# Side-chain swaps in a minibinder against ribosomal protein eS19

The target is small ribosomal subunit protein eS19.

Target sequence: MTTVYDVKAEPLIKETAKELGEKFEAPEWTQFVKTGVHKERPPQQDNWYHIRSAAVLRKIYMDGPLGVSKLRTIYGGNKNNGHGPEHHEKASGKVIRTALQNLEEAGLVEEEEGEGRKITEKGQSFLDQKADEVLA

Starting minibinder: DERRRKIIRIILKIIFRILYRIQRRLMRRASRLKKAGKSGEGRRELKRVRKAARAVRKMMRAVHRALQAQ

The two are predicted to dock like this:
């Protein structure tokens, strides 16, 4: 029996992200999240949104149930003193909420009242199958 | 010694598999209770099952950390 616990995070997240790209499209606004010196196109692979979604799914698998606030702390919010860019924090919150909506629509996570999102049976099986494929 | 560490690792993997199966059973039970509706008795049982599931998940993480320390 292979589970998510048997594989390294990075290869699992990368392979999961590929399959998530087949389940839902990245919202158009994700193309405008830039850190750039120039307005050139992002790297050839525009799947950072699916990478983040896969990372969120794995985190919910491992440590769930998790709410938006805690996930933002893990992946988005860096500054609590109000000194950081307001734009970055909003983008991180919107990224997290949108990713959870897509994962929920795919049946991989569900709400648990008062606790946030938890992995579903389908979601757990989905990630464990990906872990098995990564080891193969 | 190396043989002892190998035996401990095997035992921890067995414990993890048992906890994983218990966690899946609790997840299914919670799902059935949620679908069965919102009676007072049903809601109290759902809370107990969710609390148990969280405890099992904590044990799984602890066993996993122990495996990584081996």
């Amino acid at each position: 029996m292979t589970t998510v616990y048997d594989v390294k995070a990075e290869p699992l997240i990368k392979e999961t992200a590929k399959e998530l790209g087949e389940k839902f499209e990245a919202p158009e606004w994700t193309q405008f999240v830039k850190t750039g010196v120039h307005k050139e196109r992002p790297p050839q692979q525009d799947n950072w949104y699916h990478i983040r979604s896969a990372a969120v799914l794995r985190k919910i698998y491992m440590d769930g149930p998790l709410g938006v606030s805690k996930l933002r702390t893990i992946y988005g919010g860096n500054k609590n003193n109000g000194h950081g860019p307001e734009h970055h924090e909003k983008a991180s919150g919107k990224v997290i909420r949108t990713a959870l909506q897509n994962l929920e629509e795919a049946g991989l996570v569900e709400e648990e009242e008062g606790e946030g999102r938890k992995i579903t049976e389908k979601g757990q099986s989905f990630l464990d199958q990906k872990a098995d494929e990564v080891l193969a | 010694d190396e043989r002892r560490r190998k035996i401990i690792r095997i035992i921890l993997k067995i414990i993890f598999r048992i906890l994983y199966r218990i966690q899946r059973r609790l997840m299914r039970r919670a799902s059935r209770l949620k679908k069965a509706g919102k009676s007072g008795e049903g809601r109290r049982e759902l809370k107990r099952v969710r609390k148990a599931a969280r405890a099992v998940r904590k044990m799984m993480r602890a066993v996993h950390r122990a495996l990584q320390a081996q």

None of these binders has been made or tested, so the structures and binding effects are all predictions.

## R28N and K34Y

The likely effect of R28N with K34Y is that binding gets much weaker. Both sit in the binder's first helix, where Arg28 rests against the target's Glu121 and Lys34 only grazes its Glu111. The mutant has no reliable modelled pose. Removing positive charges that face acidic residues could explain this, but the swaps can't be judged separately.

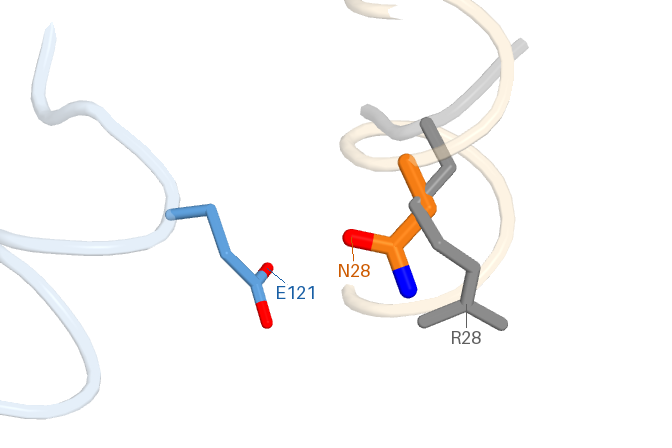
R28N near the target's Glu121, with the old side chain in gray, the new one in orange and target residues in blue. Here and below, any dashes link polar atoms that lie close in one sampled model; the discussion ignores those that don't recur across predictions.

## Y20E, R24K, M27P and R50Y

The thing to know about Y20E, R24K, M27P and R50Y is that together they greatly weaken the predicted interaction. No dependable pose emerges. In the starting design, the binder's Tyr20 hydrogen-bonds to the target's Asp128, Arg24 to its Ser125, and Arg50 forms a salt bridge with its Glu112. Glutamate at position 20 would face a like charge, and proline at 27 could kink the first helix, so there are several suspects.

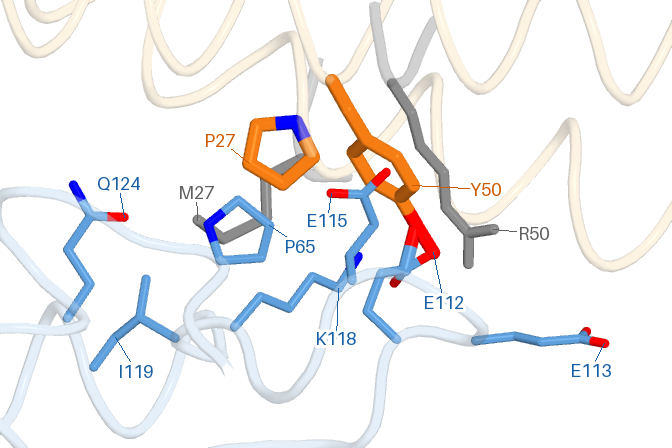
R50Y and M27P, with target residues including Glu112, Lys118 and Ile119.

## R17M and R57H

R17M with R57H is likely an improvement. In the first helix, Met17 lies against the target's Met1, as arginine did. In the second, Arg57 hydrogen-bonded only to the backbone of the target's Tyr61. His57 keeps that bond, adds others to Tyr5 and the backbone of Met62 and Gly64, and nestles against Met62 and Asp63. The binder's Lys13 and Arg24 also gain salt bridges to the target's Asp6 and Glu121, respectively.

A compact ring that can both donate and accept hydrogen bonds seems to suit this spot, though Met17 may share the credit. Both swaps carry forward, and this is now the best design so far.

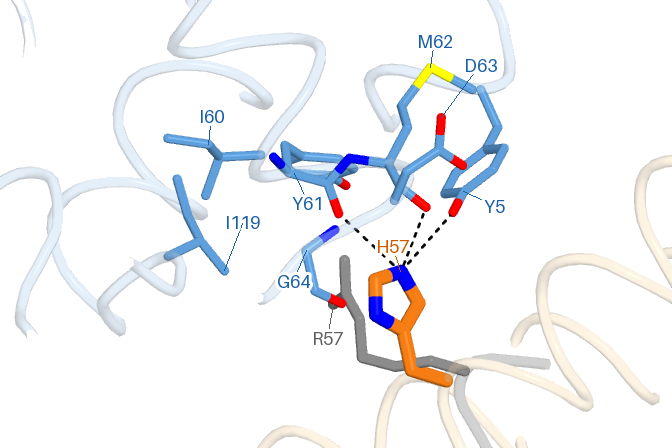
R57H among target residues including Tyr5, Tyr61, Met62 and Gly64.

## Y20L and R24N

Y20L with R24N appears highly detrimental to predicted binding. In the best design so far, the binder's Tyr20 covers the target's Met1, Thr3 and Gln124 while bonding to Asp128, and its Arg24 reaches Glu121, Gln124 and Ser125. Leucine has no hydroxyl, and asparagine is short and uncharged. Losing that polar network may be why the mutant finds no convincing placement.

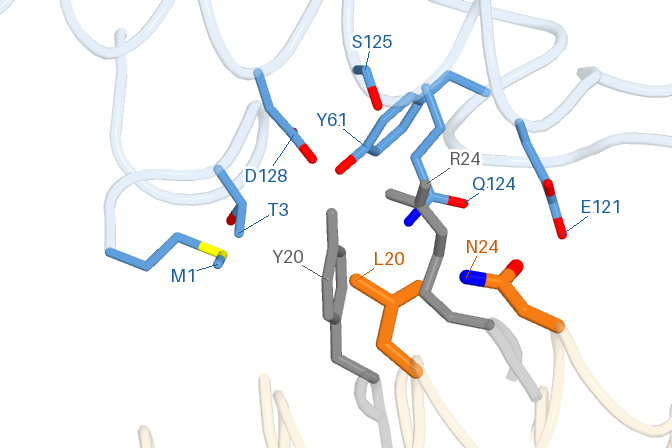
Y20L and R24N, with target residues including Met1, Glu121, Gln124 and Asp128.

## K13R and H64L

Following K13R and H64L, the modelled complex shows severely impaired binding, and its pose is uncertain. The binder's Lys13 pairs with the target's Asp6, and its His64 leans on the target's Tyr5. Arginine preserves the charge, whereas leucine gives up a polar ring. That makes H64L the likelier culprit, but only by inference.

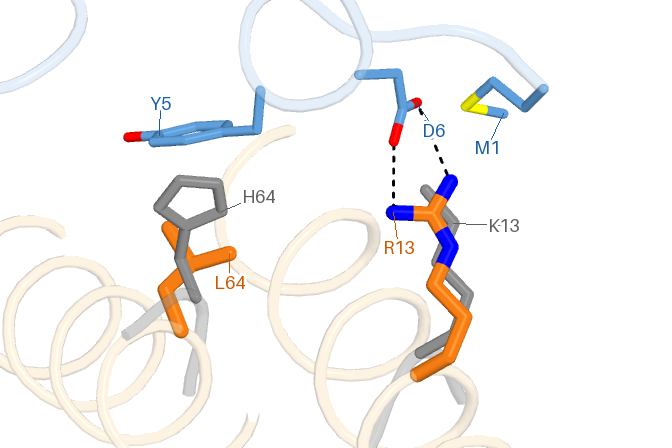
K13R and H64L beside the target's Met1, Tyr5 and Asp6.

## Y20I and R28P

Think of Y20I with R28P as a major downgrade to predicted binding. Isoleucine can't reproduce the hydrogen bond from the binder's Tyr20 to the target's Asp128. Proline removes the salt bridge that the binder's Arg28 now makes with the target's Glu121, and it probably strains the helix too. The mutant can't be placed with confidence.

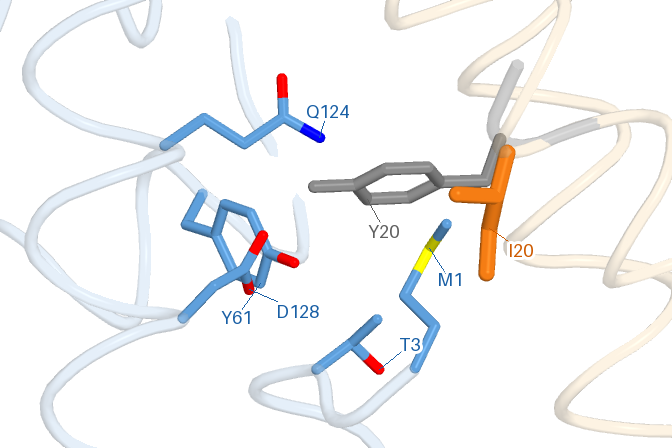
Y20I with target residues including Met1, Thr3, Gln124 and Asp128.

## F16Y, R28L, R50H and R61L

The likely effect of F16Y, R28L, R50H and R61L is that binding gets far weaker. The binder's Arg28, Arg50 and Arg61 form salt bridges with the target's Glu121, Glu112 and Asp63, in that order, and its Phe16 touches the target's Tyr5. There is no trustworthy new pose to inspect, but stripping so much positive charge from opposite an acidic surface is a plausible cause.

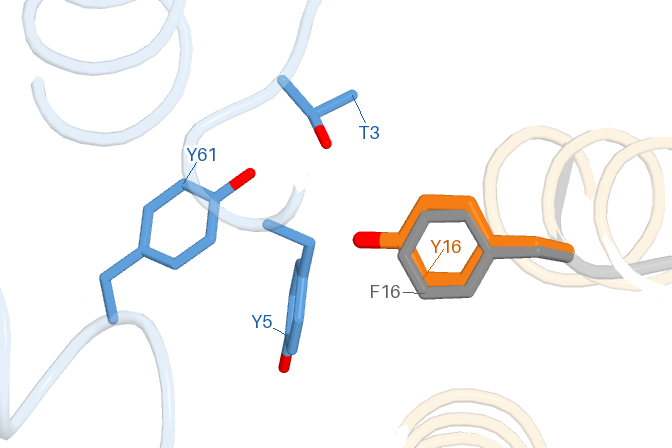
F16Y laid onto the earlier design's pose, near the target's Thr3, Tyr5 and Tyr61.

## M17H, R24Q, R50Q and R54E

The thing to know about M17H, R24Q, R50Q and R54E is that they sharply weaken the computed interaction. The binder's His17 still meets the target's Met1. However, Gln24 loses the salt bridge to the target's Glu121 and merely brushes its Gln124, while Gln50 hardly reaches its Glu112. The binder's Glu54 makes no lasting contact, where arginine had touched the target's Pro65 and paired with Glu112.

The binder's His57 also loses its bond to the target's Tyr5. A new salt bridge from binder Lys34 to target Glu110 apparently can't make up for all this.

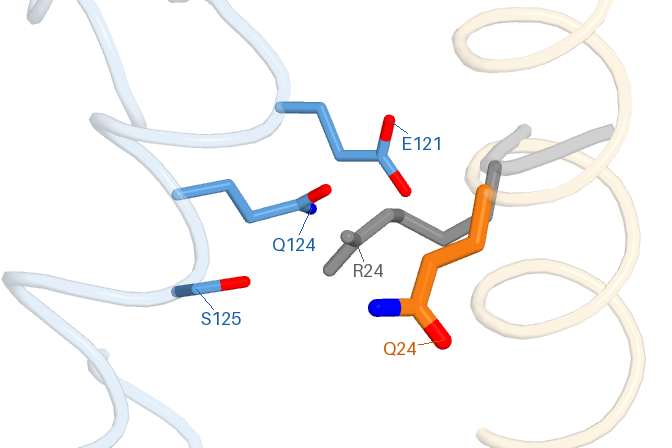
R24Q facing the target's Glu121, Gln124 and Ser125.

## F16L, R28A, R54W and H64F

The combination of F16L, R28A, R54W and H64F is likely a large setback. The binder's Phe16 and His64 both contact the target's Tyr5, and both change here. Meanwhile, alanine and tryptophan can't replace the arginine salt bridges to the target's Glu121 and Glu112. With no credible pose and so many sites disturbed, the blame can't be assigned.

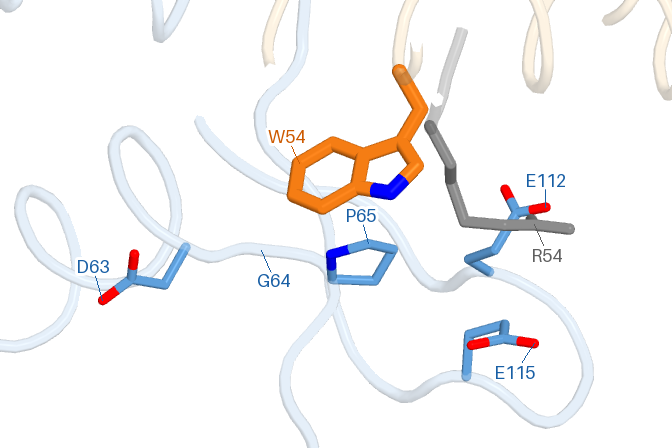
R54W with target residues including Asp63, Pro65 and Glu112.

## F16Y and R28F

F16Y with R28F appears very damaging to predicted binding, leaving no well-defined pose. Tyrosine adds a hydroxyl to the binder ring that meets the target's Tyr5, and there may be no room or partner for it. Phenylalanine at 28 offers the target's Glu121 no charge to pair with. Either could be responsible.

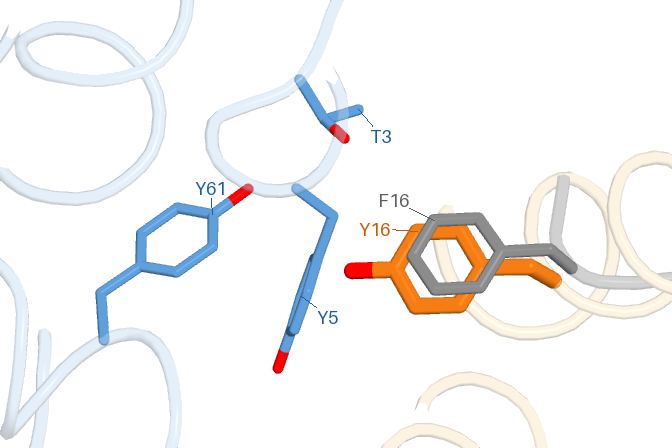
F16Y near the target's Thr3, Tyr5 and Tyr61.

## K13A, F16V, Q23N and R24K

Following K13A, F16V, Q23N and R24K, the complex shows greatly impaired binding in the prediction, and its arrangement is unresolved. Every swap shrinks a contacting side chain in the first helix. Alanine can't pair with the target's Asp6, valine offers less surface to its Tyr5, and asparagine may fall short of its Gln124, which the binder's Gln23 hydrogen-bonds to. Lysine keeps the charge at 24 but lacks arginine's broad hydrogen-bonding head.

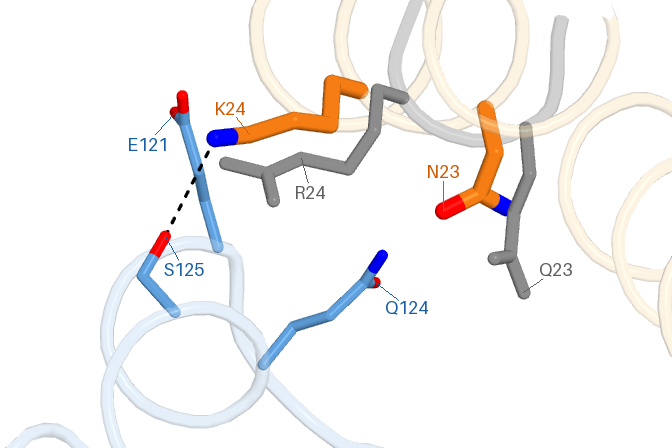
R24K and Q23N opposite the target's Glu121, Gln124 and Ser125.

## Y20W and R54I

Think of Y20W with R54I as a steep downgrade to modelled binding. Tryptophan keeps an aromatic ring at binder position 20, but it is bulkier and puts its hydrogen-bond donor elsewhere, perhaps out of reach of the target's Asp128. Isoleucine might still touch the target's Pro65 but can't form a salt bridge with its Glu112. No firm pose is available to check either idea.

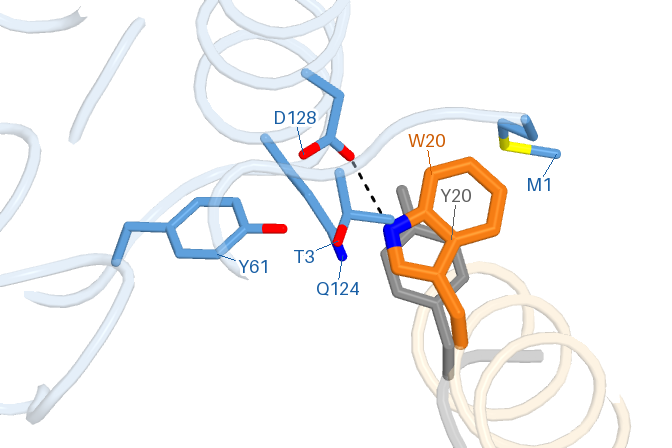
Y20W with target residues including Met1, Thr3, Gln124 and Asp128.

## F16V, Y20L, R50K and H64I

The likely effect of F16V, Y20L, R50K and H64I is a large drop in binding. Aliphatic side chains replace the binder's rings at 16 and 64, beside the target's Tyr5, and at 20, beside its Met1 and Thr3. Lysine at least keeps a positive charge near the target's Glu112. The mutant doesn't settle into a clear pose, which hints that hydrophobicity alone isn't enough here.

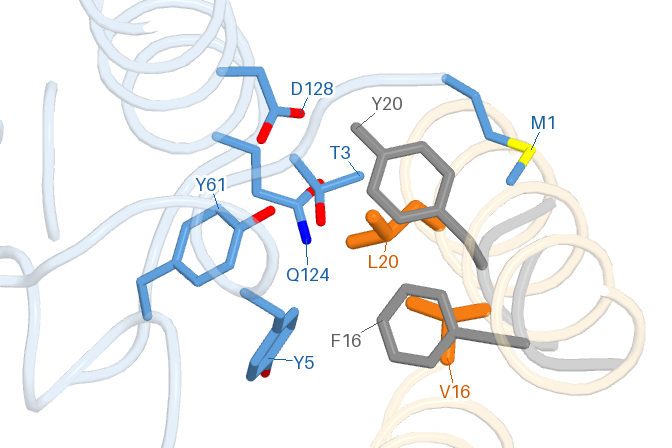
Y20L and F16V with target residues including Met1, Thr3, Tyr5 and Asp128.

## R24I and M27S

The thing to know about R24I with M27S is that it weakens the predicted interaction a great deal. The binder's Ile24 only skims the target's Glu121 and Gln124, without arginine's salt bridge or hydrogen bonds. The binder's Met27 had stretched across the target's Ile119, Thr120 and Glu121, whereas Ser27 makes just a glancing contact with its Lys118. Both positions seem to need reach.

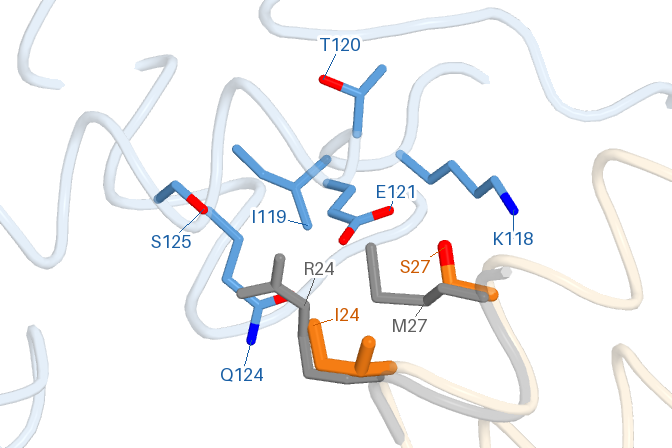
R24I and M27S with target residues including Lys118, Ile119, Glu121 and Gln124.

## Y20N, R54Y, H57Q and M60I

The set of Y20N, R54Y, H57Q and M60I is likely a setback. The binder's Asn20 scarcely meets the target's Met1 and Thr3 and loses the bond to Asp128. Tyr54 keeps the contact with the target's Pro65 but not the salt bridge. Gln57 still bonds to the target's Tyr5 but drops histidine's backbone bonds, while Ile60 gains a contact with Tyr5 that methionine lacked.

The pose also shifts. The binder's Arg24 now pairs with the target's Asp128, and its Lys13 lets go of Asp6. The new contacts don't seem to cover the losses.

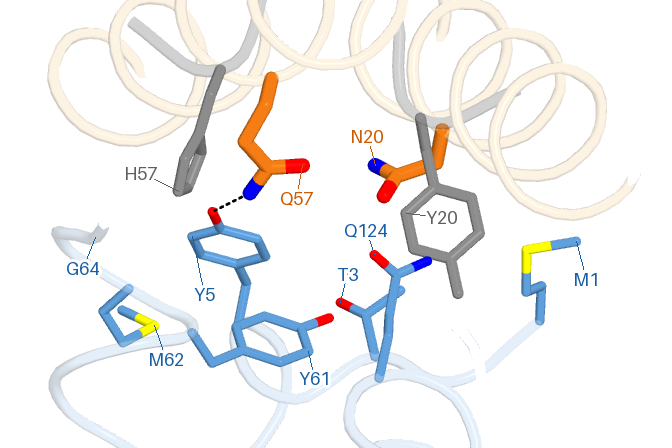
H57Q and Y20N with target residues including Met1, Thr3, Tyr5 and Met62.

## M27L and R61W

M27L with R61W appears detrimental to predicted binding. The binder's Leu27 stays against the target's Thr120 and Glu121 but no longer reaches Ile119. Trp61 trades a salt bridge to the target's Asp63 for contact with Tyr5 and Met62, including a backbone hydrogen bond. Elsewhere, binder Ser31 gains a bond to target Glu110, and binder Arg24 loses one to target Gln124. Charge and reach may matter more than added bulk, though these mixed changes don't settle it.

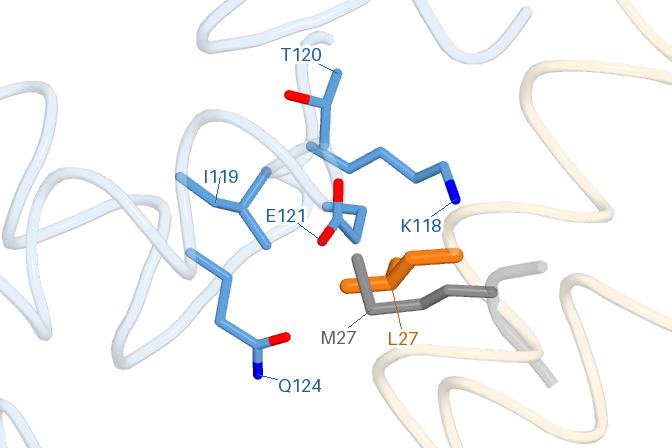
M27L with target residues including Ile119, Thr120 and Glu121.

## F16N and Y20F

Following F16N and Y20F, the computed complex shows badly impaired binding and has no stable placement. Y20F removes just the hydroxyl that bonds to the target's Asp128, while F16N puts a small polar group where a ring met the target's Tyr5. Because they come together, this doesn't tell you what the hydroxyl alone is worth.

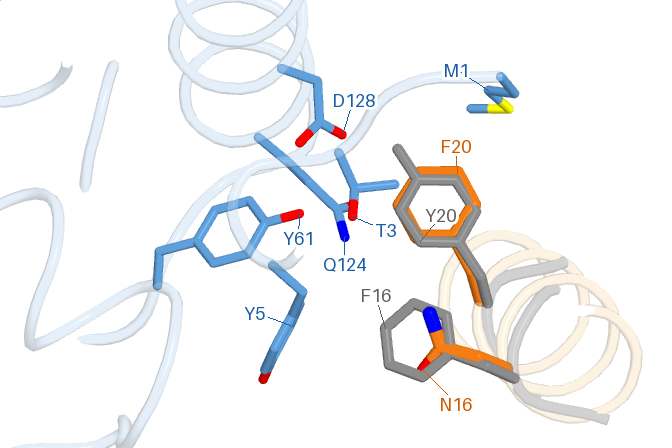
Y20F and F16N laid onto the earlier design's pose, with target residues including Thr3, Tyr5 and Asp128.

## K13R, R43K, R50Y and H64W

Think of K13R, R43K, R50Y and H64W as an upgrade to predicted binding. The binder's Arg13 keeps the salt bridge to the target's Asp6 and adds a hydrogen bond to the backbone of Met1. Tyr50 gives up the salt bridge to the target's Glu112, instead bonding to Glu110 and lying against Lys118 on the target's strands. Trp64 stays on the target's Tyr5 and adds a bond to its backbone. Binder position 43 has no steady contact either way.

The binder's Lys34 also gains a salt bridge to the target's Glu110, while its Arg28 loses the one to Glu121. K13R and R50Y each appeared in a mutant predicted to be much worse, so their companions may have caused those losses. No single swap can take the credit here, and all four are kept.

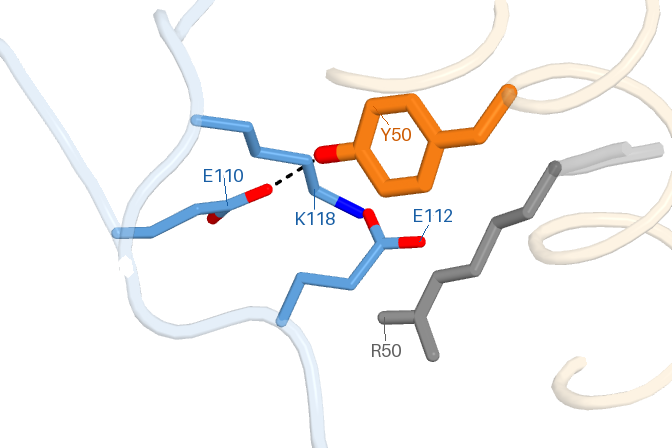
R50Y beside the target's Glu110, Glu112 and Lys118.

## The best design overall

The best design carries K13R, R17M, R43K, R50Y, R57H and H64W. It has a confidently modelled interface and is predicted to bind far better than the starting design.

Final sequence: DERRRKIIRIILRIIFMILYRIQRRLMRRASRLKKAGKSGEGKRELKRVYKAARAVHKMMRAVWRALQAQ

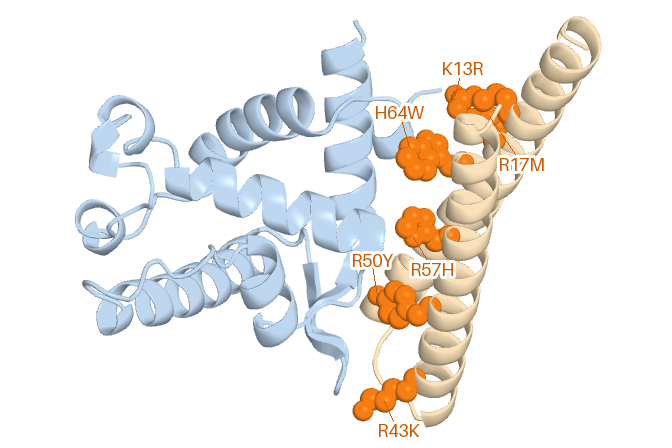
The final complex, with the target in pale blue, the binder in pale orange and side chains that differ from the start as orange spheres.

## What eS19 wants from a binder

Around the target's Tyr5, the predictions favor rings: Phe16, His57 and Trp64 on the binder. At 57 and 64, the favored rings can also hydrogen-bond. The target's N-terminus takes the binder's Met17 and Tyr20, whose hydroxyl reaches Asp128.

The target's acidic residues favor long, positive side chains. The binder's Arg13 pairs with Asp6, Arg24 with Glu121, Lys34 with Glu110, Arg54 with Glu112 and Arg61 with Asp63. Binder Gln23 bonds to target Gln124, Met27 spans the target's Ile119 to Glu121, and Arg28 rests on Glu121. Position 50 can do without a charge, since tyrosine there contacts both Glu110 and Lys118 on the target.

The predictions argue against prolines in the first helix, acidic residues facing the target's acidic patches, and shorter side chains at 24 and 27. Every mutant that altered the binder's Phe16, Tyr20, Arg24, Met27, Arg28 or Arg54 was predicted to bind worse. Those swaps always came with others, so treat these residues as the ones to keep by default, without assuming that each is essential.